# A minibinder against major sperm protein from Strongyloidea

Target, major sperm protein (possibly a single domain of it): MKIIKTGVDPHLFIRRRPIRDVNGETWESALTLQNTCQCGVLFKVKCTSNARIEIDDCADILLPGNEVQVPFRKKSAANGQDQLMVLYCLVGKQWMSEGSSAFRCWERAKKQDVITRRKIINIIEK

Starting design, an 88-residue minibinder: NPPPFLTEEEMRAHAQARIRDIEEAIAEFERLLDQLPEDEARRIRRKNRSGRRELRRLRRRAPTANAEQLKEILQRIDEVFDRLNSDN

This is the structural model for those sequences.
């Protein structure tokens, strides 16, 4: 049994909108990411199947207390088992104020071996 | 000289806040244990005691830790959190 409720994360709170069917073969949804800590959150959202799932605005730096929606949709009728992965790390004041793009920051994070956390979100179509 | 993602000060503040948040979550969950079967509640209380003991040690280290030690502390905090949320 878990001692902390599902979806509770002192860094990043994640909600998923219910799936909305489009034409019975495709659908759309979104993640809402909320930064619940005092640091900035550098995030990116990936999927196990880029052929089946399209994700908009998939990387950014989320300031303390802010939230963002990350829309995603099924772009293929092919059935499959999909997961979303939210990768994130914490950034401080200098990184929040520099205006650097999230993609550049993620390249630096790989080189600096920064502590990266992840959250897995299973997509259940039915 | 690219700047670190978090300064030593920022790592320390984050570690202290993270520990407090986990301790509060444990306390909230413990207020619900009386609603569980006695055997299950006893097991969870034992796991929580172990987790709290380790968090206390980390809390005592954080004020004087250098940057490399703070990275270790942050990783250890995450490991405690994951263990407390496991079914094992």
């Amino acid at each position: 049994m878990k001692i902390i409720k599902t979806g509770v994360d002192p860094h990043l709170f994640i909600r998923r909108r219910p799936i909305r069917d489009v034409n019975g073969e495709t659908w759309e949804s979104a993640l809402t990411l909320q930064n619940t800590c005092q640091c900035g959150v550098l995030f990116k959202v990936k999927c196990t199947s880029n052929a089946r799932i399209e994700i908009d605005d998939c990387a950014d730096i989320l300031l303390p207390g802010n939230e963002v929606q990350v829309p995603f949709r099924k772009k293929s009728a092919a059935n499959g088992q999909d997961q979303l992965m939210v990768l994130y790390c914490l950034v401080g004041k200098q990184w929040m104020s520099e205006g650097s793009s999230a993609f550049r920051c993620w390249e630096r994070a790989k080189k600096q071996d920064v502590i990266t956390r992840r959250k897995i979100i299973n997509i259940i179509e039915k | 000289n690219p700047p670190p993602f978090l300064t030593e000060e920022e790592m320390r503040a984050h570690a202290q806040a993270r520990i407090r948040d986990i301790e509060e979550a444990i306390a909230e969950f413990e207020r619900l244990l009386d609603q569980l079967p006695e055997d299950e509640a006893r097991r969870i209380r034992r796991k929580n005691r172990s987790g709290r003991r380790e968090l206390r040690r980390l809390r005592r280290r954080a004020p004087t830790a250098n940057a490399e030690q703070l990275k270790e502390i942050l990783q250890r905090i995450d490991e405690v959190f994951d263990r407390l949320n496991s079914d094992n």

In the starting complex, the binder's N-terminal loop (P3 to L6) lay across a largely nonpolar target patch that included C39, L90, V91 and W95. Binder helix 1 ran past target G92, H11 and P10 toward the target's N-terminus, M1 to I3. Binder helix 3 met target I115, R117 and I4.

All structures and binding outcomes here were computational estimates, and none was measured. Each mutant was built on and compared with the working design, the best one up to that point.

## The target's N-terminus and I115

Introducing D to M at position 21 and F to I at position 29 into the binder kept its predicted affinity about the same. Both positions lay in helix 1, and neither residue at 21 held a steady target contact. Binder F29 had rested against target M1, K2 and I3, while the smaller isoleucine reached only I3. The starting sequence remained the working design.

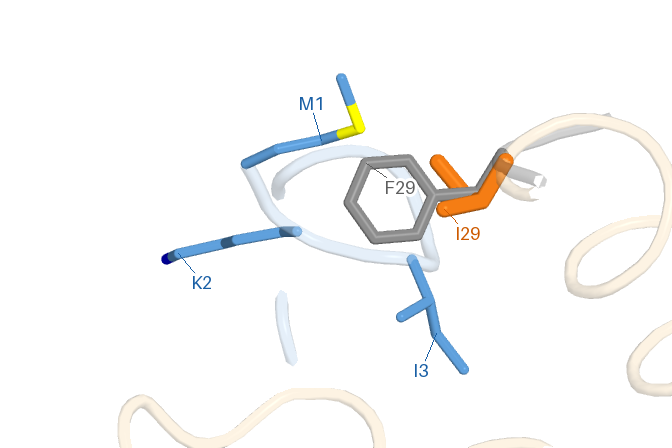
F to I at position 29 near target M1, K2 and I3, with the old binder laid onto the new pose (old side chain gray, new one orange, target residues blue). Each close-up shows one of several predicted models, with close polar atoms joined by dashes; the text goes by what most predictions agree on, which may be fewer bonds.

Once F to I at position 29 was introduced alone, the modelled interaction strengthened. The isoleucine lay against target M1 and I3 and gave up the ring's contact with K2. A compact aliphatic side chain may have fitted those nonpolar neighbours more comfortably, and the comparison suggested that methionine at binder position 21 had offset the benefit. This mutant became the working design.

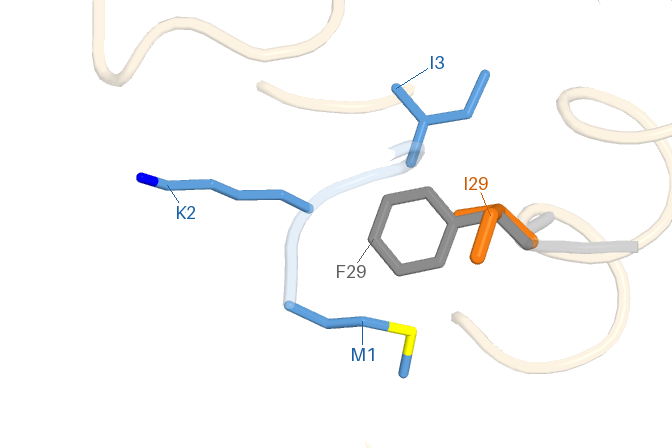
F to I at position 29 near target M1, K2 and I3, with the old binder laid onto the new pose.

Carrying I to F at position 22 and K to P at position 71, the mutant was predicted to be a weaker binder than the working design. Position 22, in helix 1, lost a faint contact with target I3. In helix 3, the proline only grazed target I115, where the lysine had packed, and binder Q75 lost I115 too. Proline lacks a backbone amide hydrogen and may have disturbed the helix, though its effect was not isolated. Neither replacement was kept.

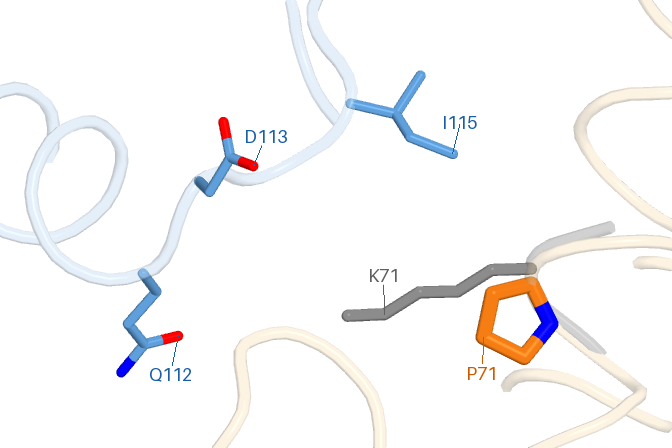
K to P at position 71, with target Q112, D113 and I115.

## The patch around target L90

L to A at position 6, compared with the working design, was predicted to reduce affinity sharply. This loop leucine had nestled against target C39, L90 and V91. The mutant could not be placed reliably on the target, so its contacts were unknown. Alanine's methyl group was probably too short to cover this hydrophobic patch, and the leucine stayed.

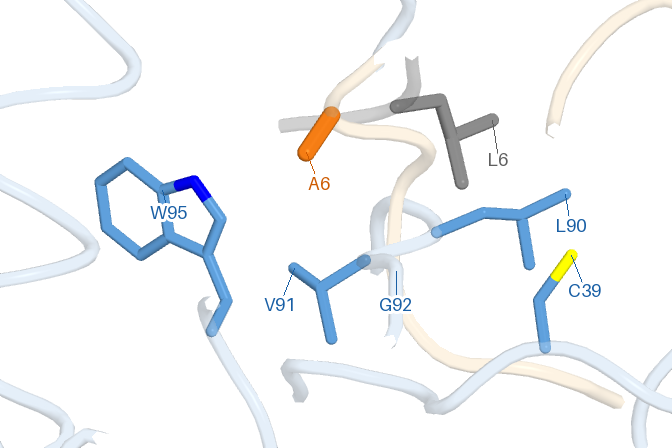
L to A at position 6, laid onto the earlier design's pose, with target C39, L90, V91, G92 and W95.

## The target loop from M1 to P10

In a word, the prediction for F to M at position 81 with N to R at position 85 was worse. In binder helix 3, F81 had covered target I4, V8 and P10, while N85 had hydrogen-bonded to the backbone of target I4 and K5 and, through its own backbone, to T6. Both new side chains merely brushed this loop. Losing either the ring's flat surface or the hydrogen bonds could have explained the decline, and the pair was dropped.

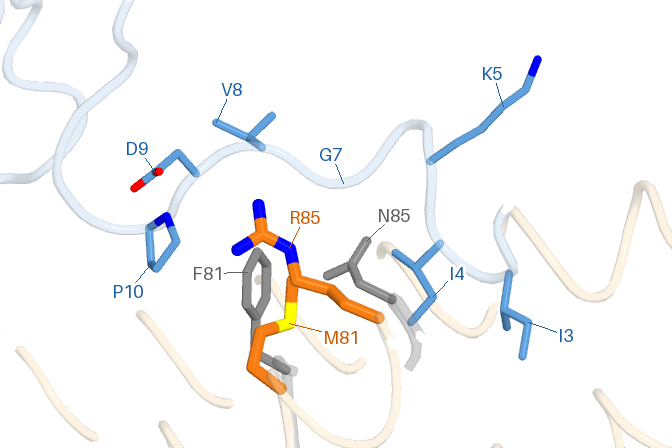
N to R at position 85 and F to M at position 81, with target I3 to K5 and G7 to P10.

Introducing I to V at position 22 and I to A at position 44 lowered the binder's computed affinity. These isoleucines, in helices 1 and 2, had lightly touched target I3 and M1, respectively. The shorter side chains held no steady target contact, and binder Q75 left target I115. Trimming them may also have loosened packing between the binder's own helices. Both isoleucines were retained.

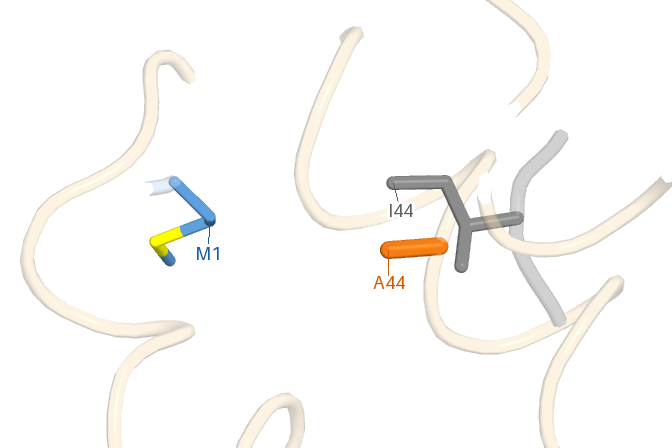
I to A at position 44, with target M1.

Once L to R at position 32 and D to N at position 87 were introduced, the predicted interaction persisted essentially unaltered. Binder L32 in helix 1 had leaned on target M1, and D87 in the binder's tail had formed a salt bridge with target K2. Both contacts disappeared, which suggested that they had contributed little, as is common near flexible chain ends. The working design stayed as it was.

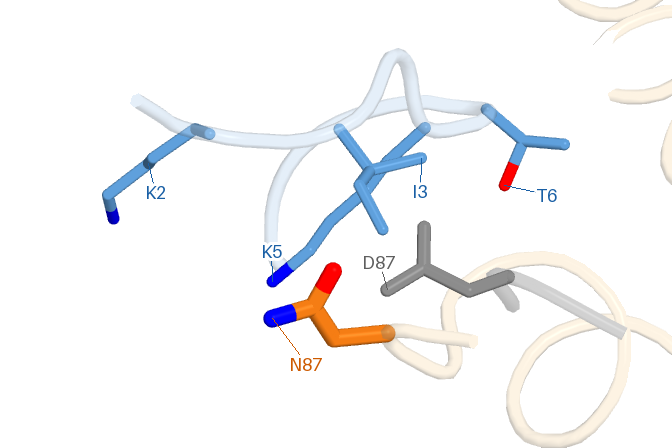
D to N at position 87, with target K2, I3, K5 and T6.

## The binder loop beside target W95

Carrying P to A at position 3 and L to Y at position 6, the mutant was expected to bind far more weakly than the working design. Binder P3 had sat against target Q94 and W95, with backbone hydrogen bonds to W95 and Q112, and binder L6 had covered target C39, L90 and V91. No trustworthy arrangement of the new complex emerged. Together with the alanine result, this suggested that position 6 needed leucine's size and shape, although losing the rigid proline may have contributed. Both replacements were discarded.

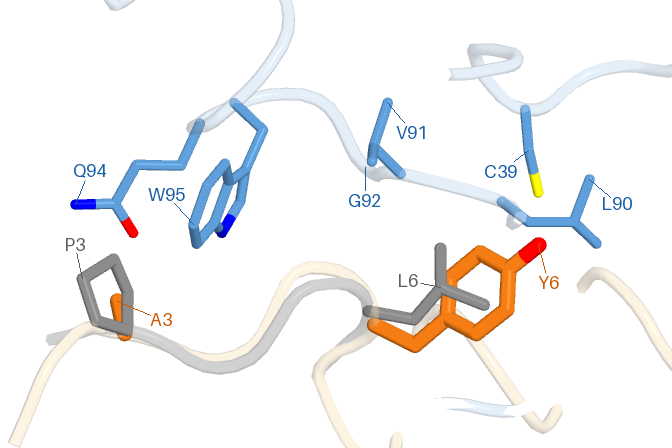
L to Y at position 6 and P to A at position 3, laid onto the earlier design's pose, with target C39, L90 to G92, Q94 and W95.

P to A at position 4 with D to G at position 87, compared with the working design, was predicted to reduce affinity. Position 4 kept its backbone hydrogen bond to target W95, and position 87 lost its salt bridge to target K2. That bridge had been lost before without evident cost, so the contacts did not explain the result. Added flexibility at either end of the binder was one possibility. The pair was not kept.

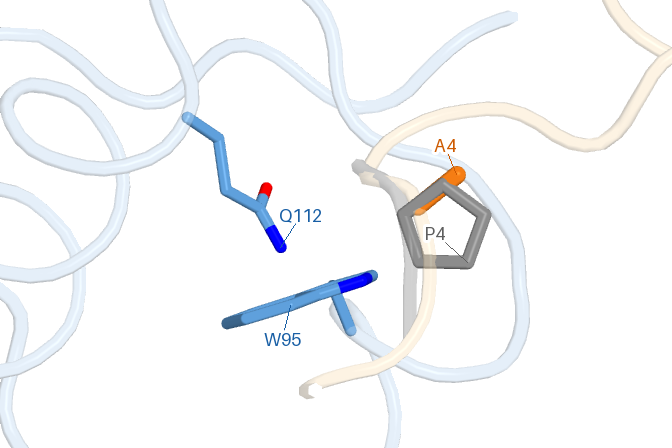
P to A at position 4, with target W95 and Q112.

## Binder helices 1 and 3 along target M1 to H11 and R117

Summed up in a word, the computed outcome of I to R at position 29 was worse. The isoleucine had contacted target M1 and I3, whereas the arginine lay against I4. Its charged tip made no salt bridge and was probably a poor match for these hydrophobic residues. The working design kept I29.

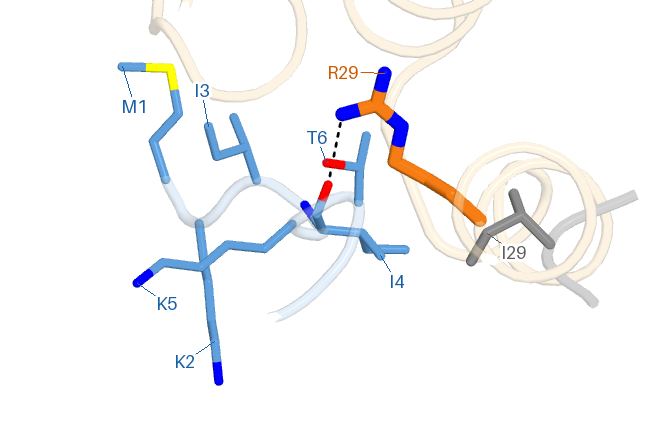
I to R at position 29, with target M1 through T6.

Introducing H to I at position 14 and F to Y at position 81 lowered the predicted affinity. In helix 1, the isoleucine still met target C39 and L90 but lost the histidine's contact with C37 and its hydrogen bond to H11. Binder L6 also slipped off target C39. The tyrosine stayed against target I4 and P10 and traded packing with V8 for a hydrogen bond to its backbone. Either the lost histidine bond or the cost of burying a hydroxyl may have been responsible, and neither replacement was kept.

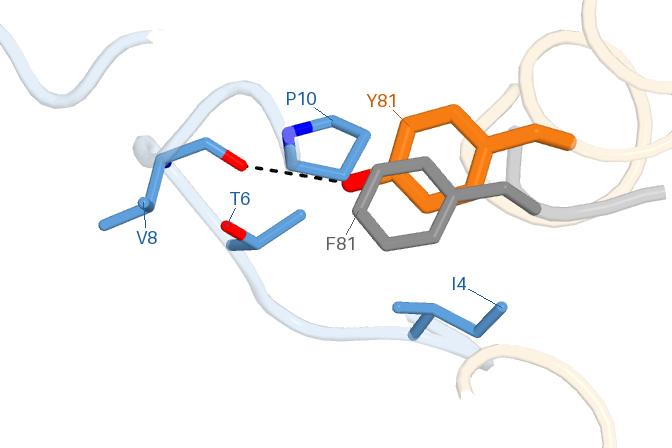
F to Y at position 81, with target I4, T6, V8 and P10.

Once D to L at position 78 and N to A at position 85 were introduced, the modelled interaction strengthened. In helix 3, the leucine exchanged a salt bridge with target R117 for packing against it. The alanine gave up the asparagine's hydrogen bonds to target I4 and K5, but stayed against K5 and gained a backbone-to-backbone hydrogen bond with T6. Binder D87 also bonded to target T6, while binder L6 and Q75 lost target C39 and I115, respectively. A small residue at 85 may have let the backbones approach, and leucine may have suited the arginine's aliphatic stem. Their shares were not separated, and both entered the working design.

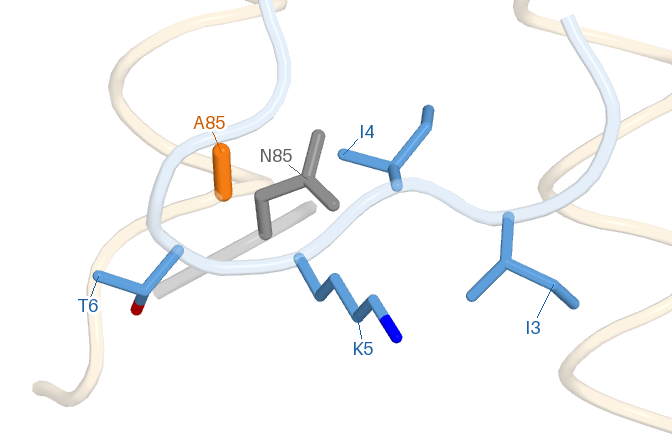
N to A at position 85, with target I3, I4, K5 and T6.

Carrying L to N at position 74 and F to Y at position 81, the mutant was predicted to be a much weaker binder than the working design. Position 74 lost a glancing contact with target I115. The tyrosine again bonded to the backbone of target V8 but lacked the phenylalanine's packing with M1 and V8. Nearby, binder A85 lost target K5, while binder L78 gained target H11. Asparagine is a poor helix former and may have unsettled helix 3, but tyrosine had now appeared in two setbacks, so the cause remained open. The pair was set aside.

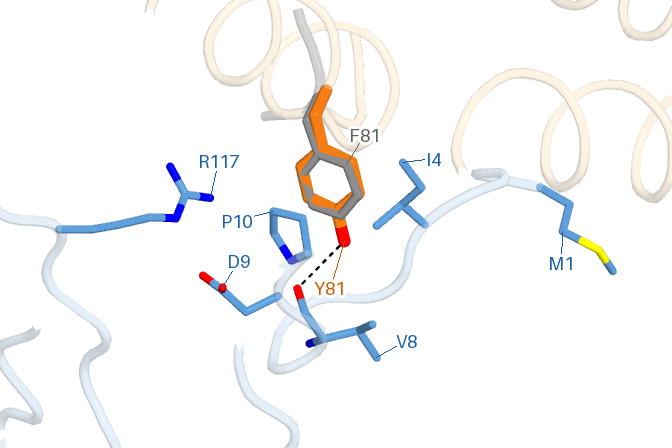
F to Y at position 81, with target M1, I4, V8, D9, P10 and R117.

## The pocket between target V91 and A109

F to A at position 5, compared with the working design, was predicted to roughly preserve affinity. This loop phenylalanine had contacted target L42, C89, V91, W95, R108, A109 and V114. Of these the alanine retained only W95, but the backbone hydrogen bonds to target G92 and Q112 survived. The contacts did not explain why so much packing was dispensable, though those bonds and binder L6 perhaps held the loop in place. With no gain, F5 stayed in the working design.

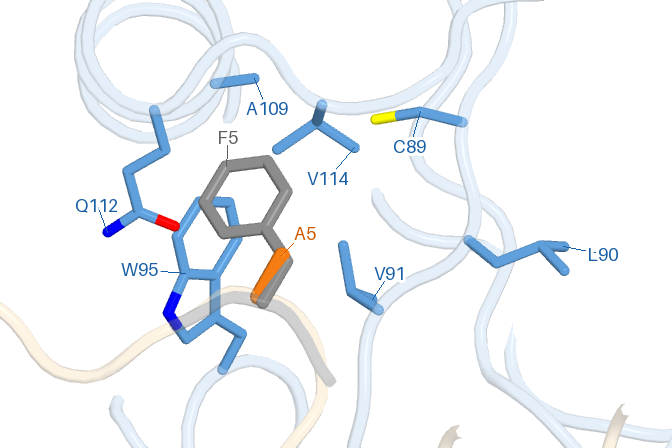
F to A at position 5, with target C89 to V91, W95, A109, Q112 and V114.

## The surface around target T6, P10 and R117

For L to E at position 78, the prediction in a word was worse, and by a wide margin. The glutamate still lay against target R117 and added a salt bridge to it. Farther along helix 3, however, binder A85 lost its backbone bonds to target T6, and in helix 1, A25 left target I4. The charge pair may have pulled the binder out of register. Both acids seen at position 78 had bridged to the arginine, yet neither design matched the one with leucine, which was retained.

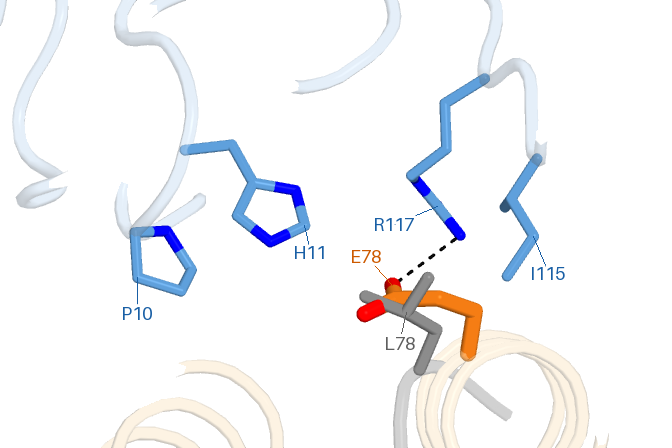
L to E at position 78, with target P10, H11, I115 and R117.

Introducing A to K at position 85 greatly lowered the computed affinity. The lysine reached the backbone of target V8 but lost the alanine's packing with K5 and backbone bonds to T6, and it brought a positive charge near target R117 and K119. Binder A25 and L84 came off target I4, and binder D87 off target T6. Bulk and charge repulsion were both plausible causes, consistent with the earlier mutant that had arginine here. The alanine stayed.

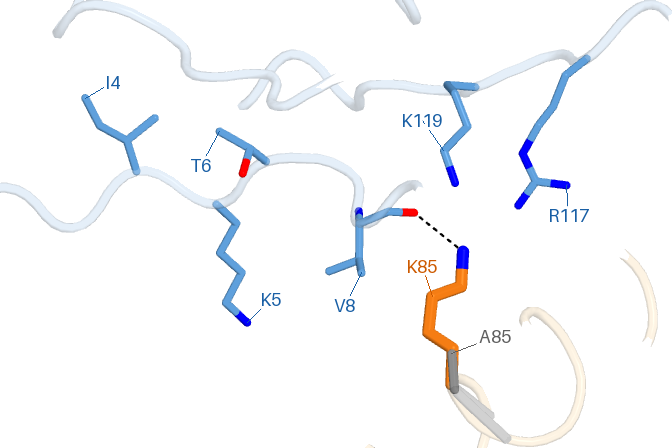
A to K at position 85, with target I4, K5, T6, V8, R117 and K119.

Once R to F at position 18 and F to W at position 81 were introduced, the predicted interaction strengthened. In helix 1, the phenylalanine settled against target P10 and H11, which the arginine had only skimmed. The tryptophan kept target I4, V8, D9 and P10, exchanged M1 for K2 and I3, and hydrogen-bonded to the backbone of V8. Binder D21, E28 and K71 gained contacts with target K2, M1 and D113, respectively. Tyrosine had made the same bond to target V8 in less favorable mutants, so broader aromatic coverage seemed the likelier explanation, although neither replacement was tested alone. Both joined the working design.

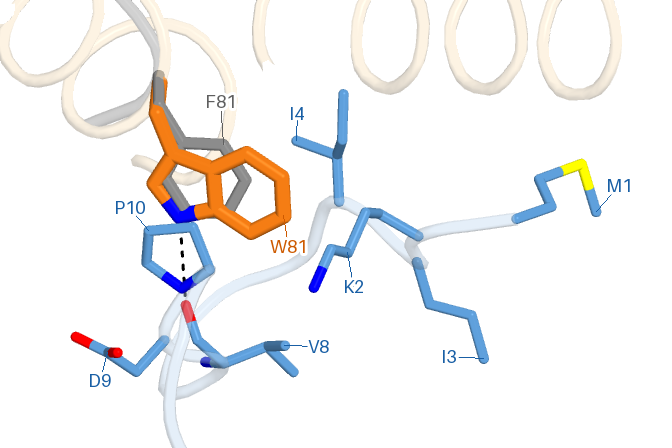
F to W at position 81, with target M1 to I4 and V8 to P10.

Carrying P to A at position 4 and W to L at position 81, the mutant was expected to be a far weaker binder than the working design. Position 4 again kept its backbone bond to target W95. The leucine still touched target I3, I4 and P10 but lost K2, V8 and D9, along with the hydrogen bond. Binder D21 and K71 also lost target contacts. The smaller side chain at 81 was the more visible explanation, but alanine at 4 had featured in an earlier decline as well. Neither was carried forward.

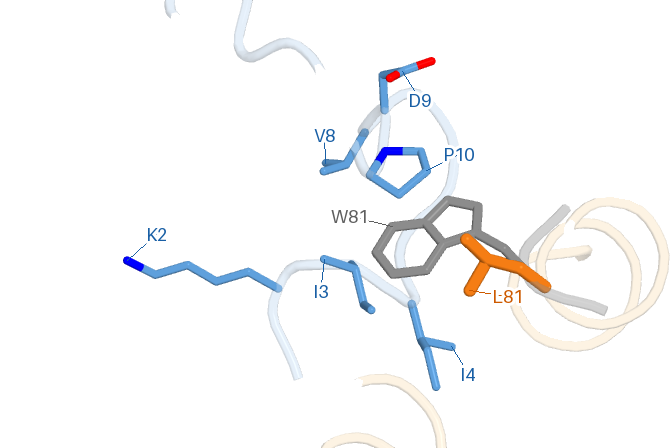
W to L at position 81, with target K2 to I4 and V8 to P10.

## The turn at target G92 and K93

F to R at position 5 with E to D at position 10, compared with the working design, was predicted to reduce affinity severely. Binder F5 had occupied the pocket lined by target V91, W95 and R108, while E10 in helix 1 had rested on target G92 and bonded to the backbone of K93. The mutant's placement was too uncertain to read contacts from. Since alanine had been tolerated at 5, loss of the ring alone was an unlikely cause. A positive charge in a mostly nonpolar pocket, or an aspartate too short to reach the target backbone, was more plausible. The working design was unchanged.

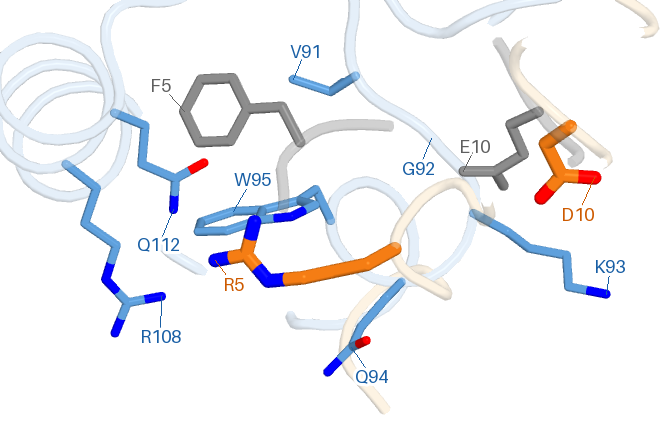
F to R at position 5 and E to D at position 10, laid onto the earlier design's pose, with target V91 to W95, R108 and Q112.

## The whole interface

The best design overall carried R to F at position 18, F to I at position 29, D to L at position 78, F to W at position 81 and N to A at position 85. It was predicted to bind far better than the starting design, and its interface was modelled with confidence.

Final design: NPPPFLTEEEMRAHAQAFIRDIEEAIAEIERLLDQLPEDEARRIRRKNRSGRRELRRLRRRAPTANAEQLKEILQRILEVWDRLASDN

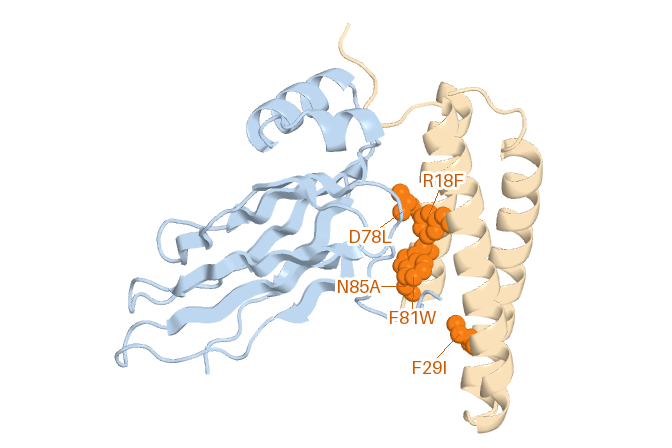
The whole final complex, with the target pale blue, the binder pale orange and the side chains that differ from the start as orange spheres.

In the binder's N-terminal loop, the predictions favored leucine at position 6 against target C39, L90 and V91, with backbone hydrogen bonds from its neighbours to target G92, W95 and Q112. Position 5 accepted phenylalanine or alanine. In helix 1, they favored isoleucine at 29 over phenylalanine or arginine, although it held no steady target contact in the final complex. Binder E10 and H14 supplied hydrogen bonds to target K93 and H11, but were only ever replaced alongside other residues.

Along the target's N-terminal loop and R117, the predictions favored broad aromatic side chains at binder positions 18 and 81 (phenylalanine and tryptophan), nonpolar leucine at 78, and small alanine at 85, where the backbone paired with target T6. These gains came in pairs, so individual credit remained uncertain.

The clearest things to avoid, according to the predictions, were shortening binder L6, placing a long positive side chain at 29 or 85, and putting glutamate at 78. Paired replacements also cast doubt on tyrosine at 6, arginine at 5, proline within helix 3, loss of the loop prolines, and methionine, leucine or tyrosine at 81. Overall, the predictions for this target favored well-fitted nonpolar surfaces and close backbone pairing over added side-chain charge.